Designing an antibody Fv against a bacterial GIY-YIG nuclease family protein

This site on a bacterial GIY-YIG nuclease family protein poses a mixed chemical problem. A strand exposes backbone groups that can hydrogen bond, while hydrophobic side chains sit among charged ones on the strand and neighboring helices. A binder has to cover the greasy parts without leaving polar groups buried and unpaired.

Target sequence: MFYVYVIYSKKFDKIYIGQTMDLEIRLEEHNDGLSNYTKKFIPWELVYSEKADTRSDALRREKQLKSSRGRSFIWNDIIGKDKY

Starting Fv: VH: QVQLQQSGTELVMPGASVKMSCKASGYTFTNFYMHWVKQRPGQGLEWIGSINPANGKTSHNEKFKGKATLTVDESSSTAYMQLSSLTSEDSAVYFCSRALGNSGISKYWGQGTSVTVSS VL: DIVLTQSPAILSVSPGERVSFSCRASQNVSLELHWYQQRTNESPRLIIKYASYPASGIPSRFSGSGSGTDFTLSINSVESEDIADYYCQQAESYPLTFGGGTKLELK

The two are predicted to dock like this:
């Protein structure tokens, strides 16, 4: 089971899109400063997740969410800021 | 504005079938899962099933397999649920809800369709 | 199926009081625990997602906490418009399931 997820730093107004097999552990790792990019923008909150049955599906969905349209969905629908 | 407009109240006889609609507007219909939820008075909320409008794939609560059939019509941006072999246990309000993306979260809700099965 | 047990069934409070709603899951649901408000004769409304993240437009008096199996929804100063039924819902696994609800009423 794979998760494609979005975390949001309210303090810094930043998003991060990733995939993991364990949402709780991965979120804790981000907030513990164990990832180079995300450690700069702690704290992080989980704001979206979806499941994918295969790694290939997870990669496809992550790429879609990182696209212009995916980021618009994240900001406008998930977070509720009208940025796009 | 995202809107989900559900079809009107149904008063039906036991053993009959009913097909209700949920017309979506204000968003791209195929980008979001649609959930269906049953509410009996005093029993709270119960998930019936979900459909991905992009490909018609469904997931059902096992309790509703054979009872509820979920379909979509992309051209009219409308989701449908048919309930078969109605009994008094099926008397409830039925909601459609638009998911947050492909998640199990229900972000927008229709106004509900009331079904009363009279004997 | 994952069972969500909400307690108490009814909360009676005065305006301005702090109130907390409990939801316990029969299995670990990670952060996939969401809260809905339903006023009389209305559709449910999403208020908290992923245990603690408020939905858009939700008053700041609402907050959520927890992970795994033990979750709490709080209103730090109840207003008359908060009179409703409150449901938790898990989306960790199918079937999606809801708690039995907690009715909030004014004394």
């Amino acid at each position: 089971m794979f998760y494609v997820y979005v975390i949001y730093s309210k303090k810094f107004d930043k998003i991060y899109i990733g995939q993991t097999m364990d949402l709780e552990i991965r979120l804790e790792e981000h907030n513990d400063g164990l990832s180079n990019y995300t450690k700069k923008f702690i704290p992080w909150e989980l704001v979206y997740s979806e499941k994918a049955d295969t790694r290939s599906d997870a990669l496809r969905r992550e790429k879609q969410l990182k696209s212009s349209r995916g980021r618009s969905f994240i900001w406008n629908d998930i977070i509720g800021k009208d940025k796009y | 504005q995202v809107q989900l407009q559900q079809s009107g109240t149904e008063l039906v006889m036991p053993g009959a079938s009913v097909k209700m609609s949920c017309k979506a507007s204000g968003y791209t219909f195929t980008n979001f899962y649609m959930h269906w939820v049953k509410q009996r008075p005093g029993q709270g909320l119960e998930w019936i099933g979900s459909i991905n409008p992009a490909n018609g794939k469904t997931s059902h609560n096992e309790k509703f397999k054979g009872k509820a059939t979920l379909t979509v019509d992309e051209s009219s941006s409308t989701a449908y649920m048919q309930l078969s072999s109605l009994t008094s246990e099926d008397s409830a309000v039925y909601f459609c809800s638009r998911a947050l993306g492909n998640s199990g979260i229900s972000k927008y809700w229709g106004q509900g369709t009331s079904v009363t099965v009279s004997s | 199926d994952i069972v969500l047990t909400q307690s108490p069934a009814i909360l009676s409070v005065s305006p301005g009081e702090r109130v907390s709603f409990s939801c316990r899951a029969s299995q670990n649901v990670s952060l996939e625990l969401h809260w809905y408000q339903q006023r009389t004769n209305e559709s449910p409304r999403l208020i908290i997602k992923y245990a603690s993240y408020p939905a858009s437009g939700i008053p700041s008096r609402f907050s959520g906490s927890g992970s795994g199996t033990d979750f709490t929804l709080s209103i730090n100063s109840v207003e008359s418009e908060d009179i409703a039924d409150y449901y938790c819902q898990q989306a960790e696994s199918y079937p999606l399931t809801f708690g039995g609800g907690t009715k909030l009423e004014l004394k």

All structures here, and every gain or loss in binding, are computational estimates rather than measurements. Numbering runs sequentially along each chain and follows no antibody scheme. Binder residues are marked heavy or light, and unmarked residues are the target's. Each variant was built on, and compared with, the best design so far.

1. The first variant was heavy L100S + light S52T + light Y53W. Heavy L100 lay against Y48, F73, D77 and I78, light Y53 against Y8, E45 and V47, and light S52 had no steady partner. If these swaps were made, binding would probably be badly compromised. The tryptophan kept the tyrosine's contacts and the threonine brushed E45, but the serine only grazed Y48 and I78. Lost hydrophobic packing seemed the likeliest cause.

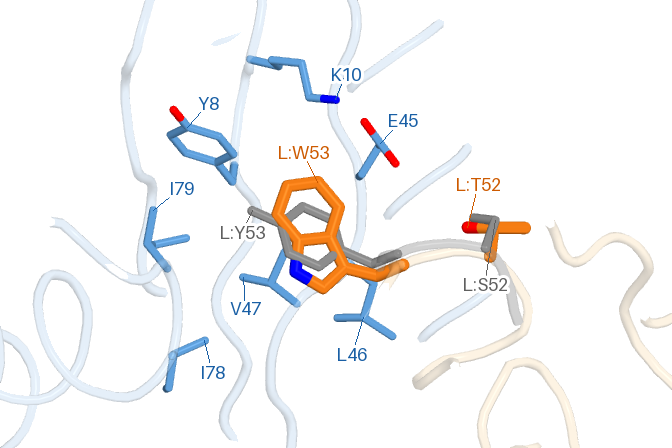
Light Y53W + light S52T near Y8, E45 and V47, with old side chains gray, new ones orange and target residues blue. These views use one predicted model apiece and draw its polar contacts as dashes; the text counts only contacts that most of the models share.

2. Heavy L100N + light E32K + light E92N replaced the same leucine and two glutamates. Light E32 hydrogen bonded to S49, and light E92 to Y3 and, through its backbone, K51. The swaps made predicted binding much weaker. No reliable complex emerged, so contacts could not explain the loss.

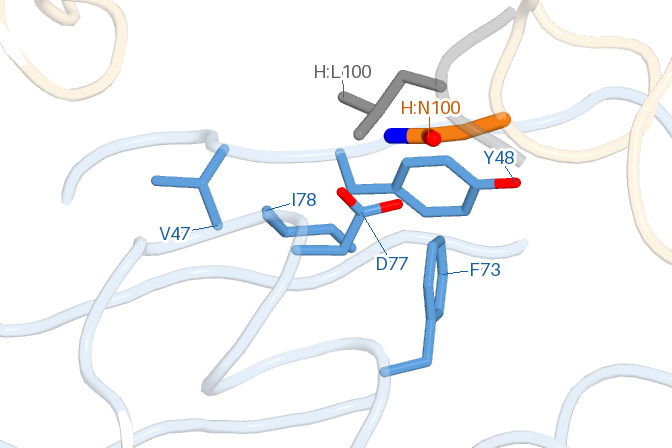
Heavy L100N, laid onto the earlier design's pose, near Y48, F73 and I78.

3. Heavy N52D + heavy A99G + light Y94S changed residues with no steady target contact. The computed verdict was an impaired binder. Light E32 gained packing against L23, but heavy K107 lost its salt bridge to D77. The effect was presumably indirect, perhaps through glycine loosening CDR-H3.

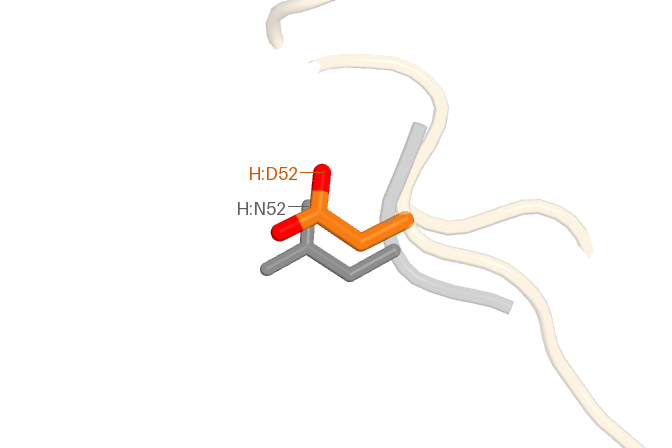
Heavy N52D, with no target residue close enough to be drawn.

4. In light S30R + light S52F + light Y53M, the first serine had skimmed L23 and E24, the second had no partner, and the tyrosine had covered Y8, E45 and V47. Think of this set as a large predicted downgrade. The arginine only brushed D22 and E24, the phenylalanine found no steady contact, and the methionine kept just V47. Giving up contacts without replacing them may have been the cost.

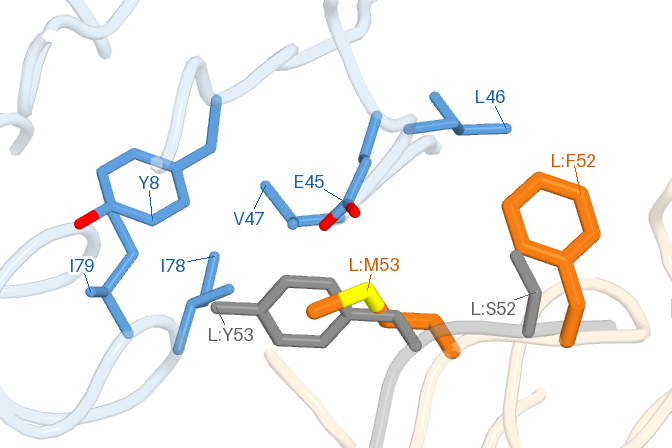
Light Y53M + light S52F near Y8, E45 and V47.

5. Heavy N102L + light A91D altered two residues that bonded through their backbones: heavy N102 to Y48, while also resting on E50, and light A91 to K51. The prediction: a better binder, and both swaps were carried forward. Those contacts all survived, as backbone bonds often do when a side chain changes. Light E32 gained packing on L23 and light Y50 lost a hydrogen bond to S49, a trade that did not clearly explain the gain.

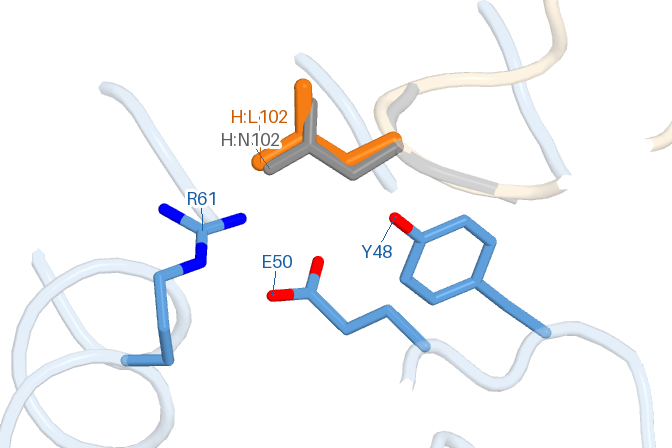
Heavy N102L near Y48, E50 and R61.

6. Next came heavy S103N + heavy I105V + light A55E. Heavy S103 had grazed Y48 and S49, and the others had no steady contact. When these swaps were introduced, the modelled complex was tighter, and it became the best design so far. Heavy N103 hydrogen bonded to the S49 backbone and light E55 brushed I78, although heavy L102 left E50 and light K49 lost its bond to the V47 backbone. The longer amide reaching the strand plausibly helped, but was not tested alone.

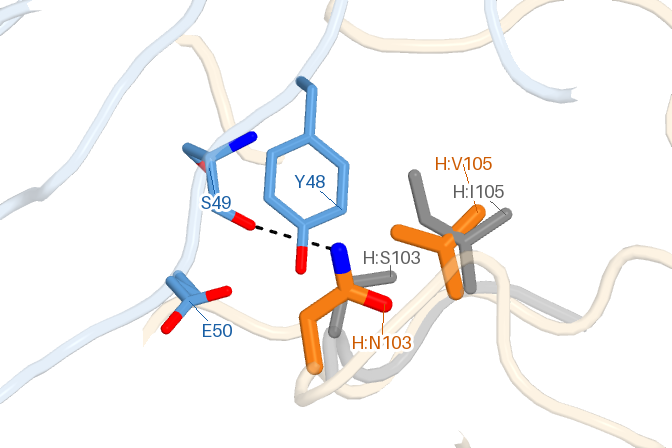
Heavy S103N + heavy I105V near Y48, S49 and E50.

7. Heavy L100V + light L31K replaced two leucines, the heavy one now resting on Y48 and I78 and the light one on E24 and L46. With this pair, binding would probably be severely compromised. The valine kept Y48 but lost I78, and the lysine hardly reached L46. Either loss of nonpolar packing could have been responsible.

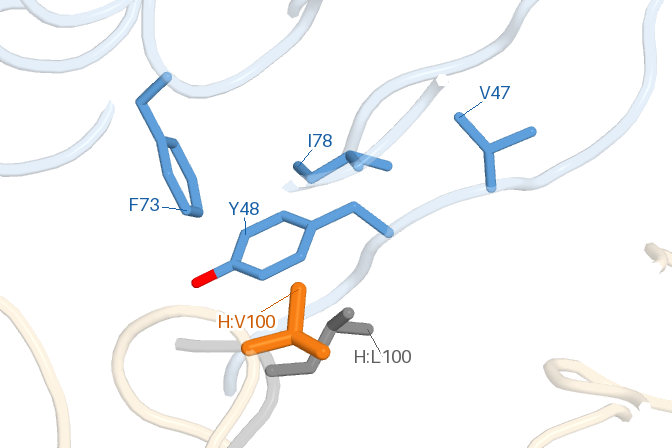
Heavy L100V near Y48, F73 and I78.

8. Heavy L102N + heavy N103S restored two starting residues. Heavy L102 had a backbone bond to Y48 and now leaned on R61, while heavy N103 bonded to the S49 backbone. The reversion made expected binding far weaker. The Y48 bond remained, but the R61 packing and S49 bond went. So did the heavy K107 salt bridge to D77, the light K49 bond to I78 and light Y53 packing on Y8, suggesting that the pair had helped seat the wider interface.

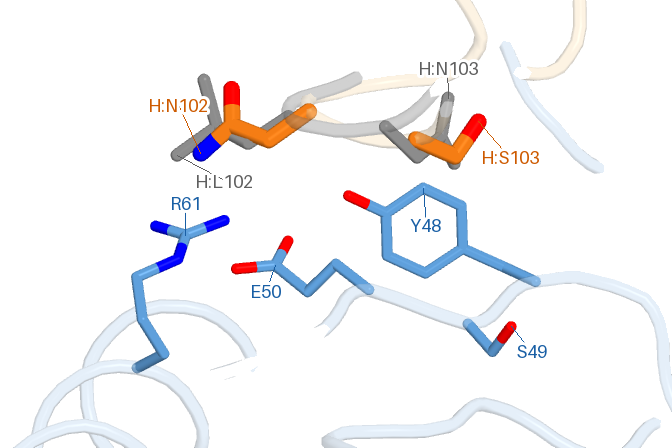
Heavy L102N + heavy N103S near Y48, S49 and R61.

9. The next variant was light Y50D + light S56P + light D91Y. Light Y50 lay along L46 through S49 and bonded to the S49 backbone, light S56 skimmed I79 and G80, and the light D91 backbone bonded to K51. The predicted verdict was a greatly impaired binder, with no dependable docking arrangement. Removing the ring from the strand was a reasonable suspect, though the other swaps could also have distorted their loops.

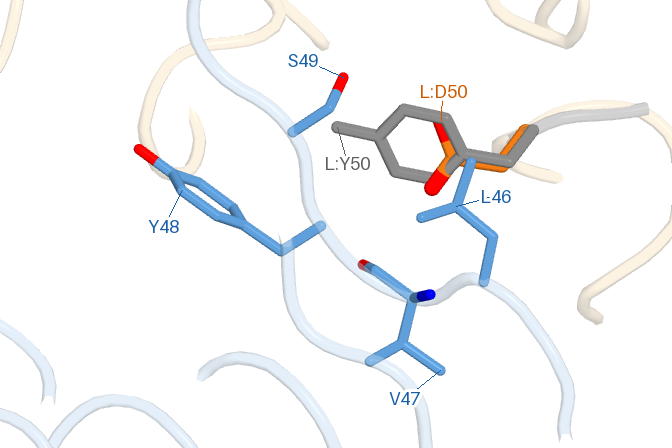
Light Y50D, laid onto the earlier design's pose, beside L46, V47, Y48 and S49.

10. Heavy L100W + heavy Y108H enlarged the leucine on Y48 and I78 and replaced a tyrosine that grazed D77. Consider it a steep downgrade in computed binding. The tryptophan kept both packing partners and bonded to the V47 backbone, and light E32 gained a salt bridge to K51. However, the histidine had no steady contact, and heavy R98 and heavy K107 lost their bonds to D77. The bulkier ring may have displaced the loop from that aspartate.

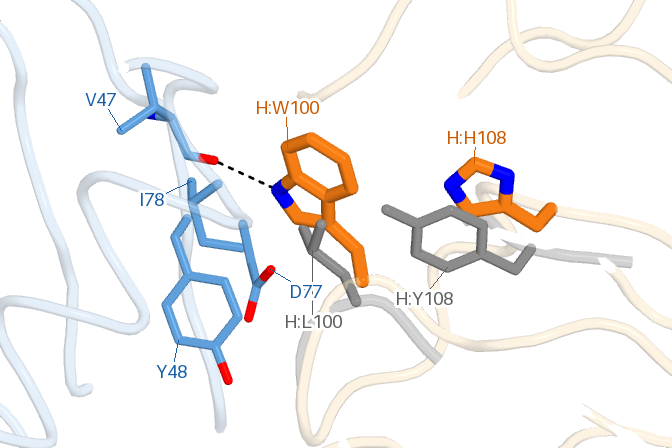
Heavy L100W + heavy Y108H near V47, Y48, D77 and I78.

11. In heavy G101L + heavy K107P, the glycine had lightly touched Y48 and F73, and the lysine had held D77 by its charge and its backbone. The modelled result: a much worse binder. The leucine settled on Y48, but the proline made no steady contact and heavy R98 also lost its salt bridge. Extra packing apparently could not repay the release of D77.

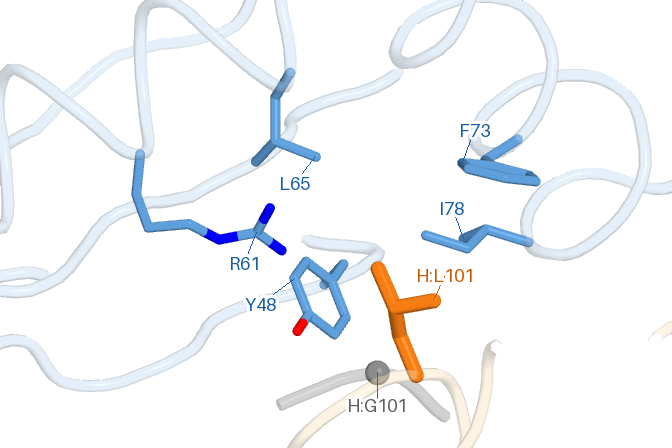
Heavy G101L near Y48, L65 and F73.

12. Light L31K + light Y50E + light Y53P replaced the leucine on E24 and L46 and the tyrosines that together covered Y8 and E45 through S49. When these went in, the predicted complex was far weaker. Its geometry was too uncertain to read, but stripping so much cover from the strand probably contributed.

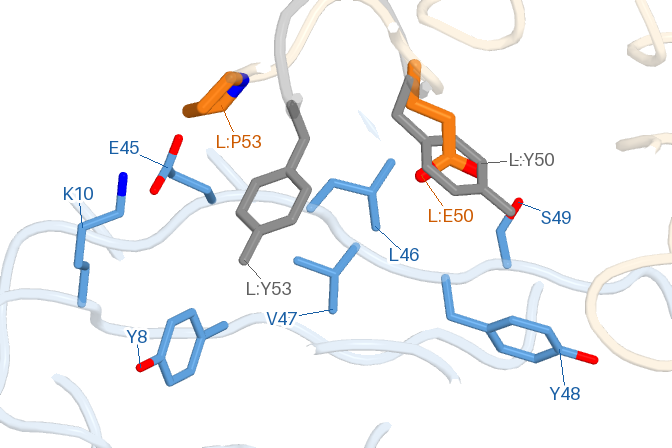
Light Y50E + light Y53P, laid onto the earlier design's pose, near Y8 and E45 through S49.

13. Heavy R98E + heavy G101Y changed the arginine paired with D77 and the glycine beside Y48 and F73. If both were made, binding would likely suffer heavily. The Fv could not be placed with confidence. Repulsion between glutamate and D77, or crowding by the tyrosine, might account for that.

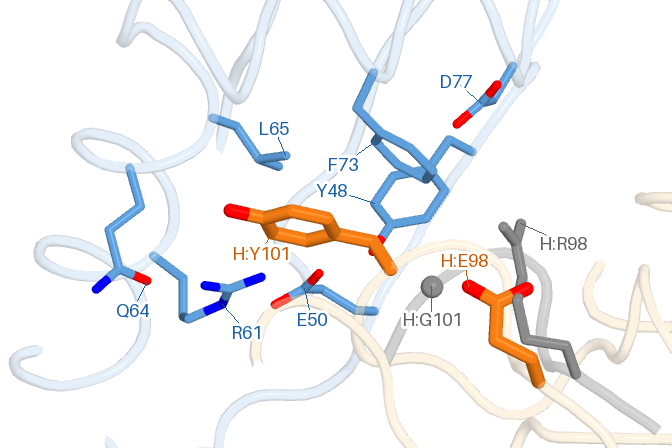
Heavy G101Y + heavy R98E, laid onto the earlier design's pose, near Y48, F73 and D77.

14. Light L31I + light Y50M + light D91G changed residues touching E24 and L46, the L46 to S49 stretch, and K51, respectively. This made computed binding much weaker, and left no trustworthy contacts to inspect. Isoleucine and methionine are both hydrophobic, so shape or the tyrosine's hydrogen bonding may have mattered, as may the glycine's flexibility.

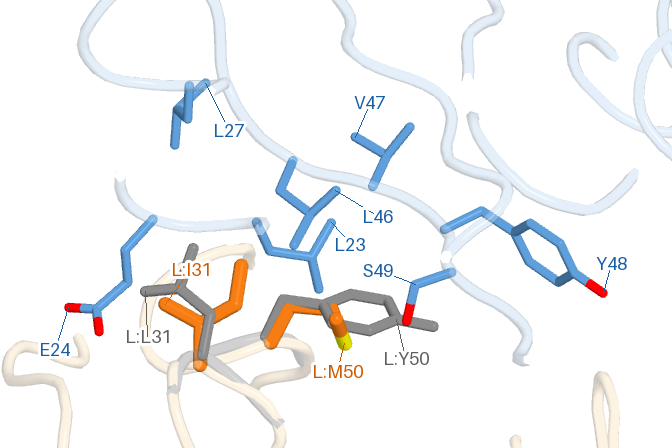
Light Y50M + light L31I, laid onto the earlier design's pose, near E24, L46 and S49.

15. Heavy F32M + light Y53N + light D91R replaced the phenylalanine on F73, the tyrosine on Y8, E45 and V47, and the aspartate whose backbone bonded to K51. The modelled verdict was a severely impaired binder. No convincing arrangement was found. An arginine near K51 could have been repelled, but that could not be separated from the loss of two rings.

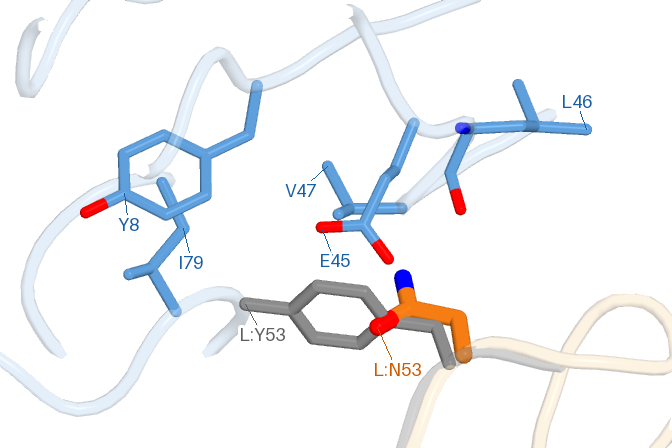
Light Y53N, laid onto the earlier design's pose, near Y8, E45 and V47.

16. In heavy N31D + light E32L + light Y53T, the asparagine had no steady partner, the glutamate touched L23 and bonded to S49, and the tyrosine covered Y8, E45 and V47. Think of this set as a predicted upgrade, and it was kept. Heavy D31 formed a salt bridge with R69, light L32 nestled against Y3 and L23, and light T53 touched E45 and bonded to the L46 backbone. Light Y50 regained its lost bond to S49, while light K49 and light D91 lost theirs to I78 and K51. The new charge pair, better hydrophobic match and added strand bond may each have helped.

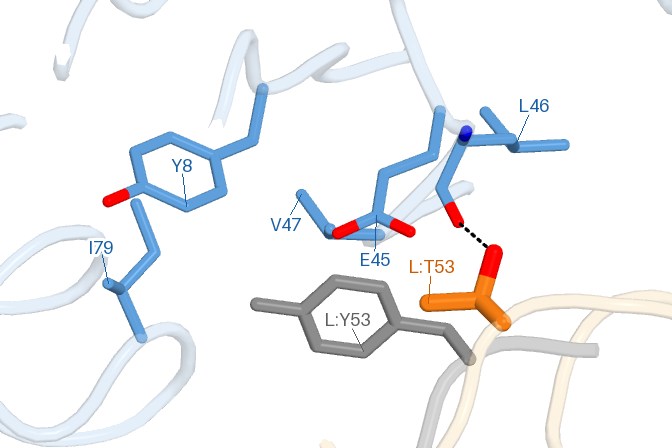
Light Y53T near E45, L46 and V47.

The best design overall combined variants 5, 6 and 16: heavy N31D + N102L + S103N + I105V and light E32L + Y53T + A55E + A91D. It was predicted to bind far better than the start, with a confidently modelled interface.

Final Fv: VH: QVQLQQSGTELVMPGASVKMSCKASGYTFTDFYMHWVKQRPGQGLEWIGSINPANGKTSHNEKFKGKATLTVDESSSTAYMQLSSLTSEDSAVYFCSRALGLNGVSKYWGQGTSVTVSS VL: DIVLTQSPAILSVSPGERVSFSCRASQNVSLLLHWYQQRTNESPRLIIKYASTPESGIPSRFSGSGSGTDFTLSINSVESEDIADYYCQQDESYPLTFGGGTKLELK

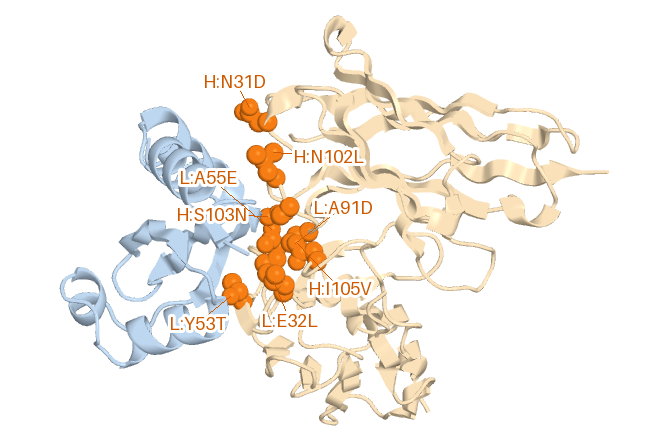
The whole final complex, with the target pale blue, the binder pale orange and side chains that differ from the start as orange spheres.

Every swap was tested alongside others, so preferences at single positions remain inferences. Along the E45 to K51 strand, the predictions favored packing combined with hydrogen bonds to the target backbone: tyrosine at light 50, asparagine at heavy 103, and threonine at light 53, where a ring was dispensable. Heavy L102 and light E92 added bonds from their own backbones. Around the strand, they favored leucine at heavy 100 against Y48 and I78, leucines at light 31 and light 32 against L46, L23 and Y3, and retained heavy F32 against F73. The favored charges were positive at heavy 98 and heavy 107, facing D77, and negative at heavy 31, facing R69.

The predictions disfavored variants that put a smaller, polar or much larger residue at heavy 100, or that replaced light Y50 or light L31. They also disfavored every variant that broke a salt bridge to D77, even when it gained contacts elsewhere.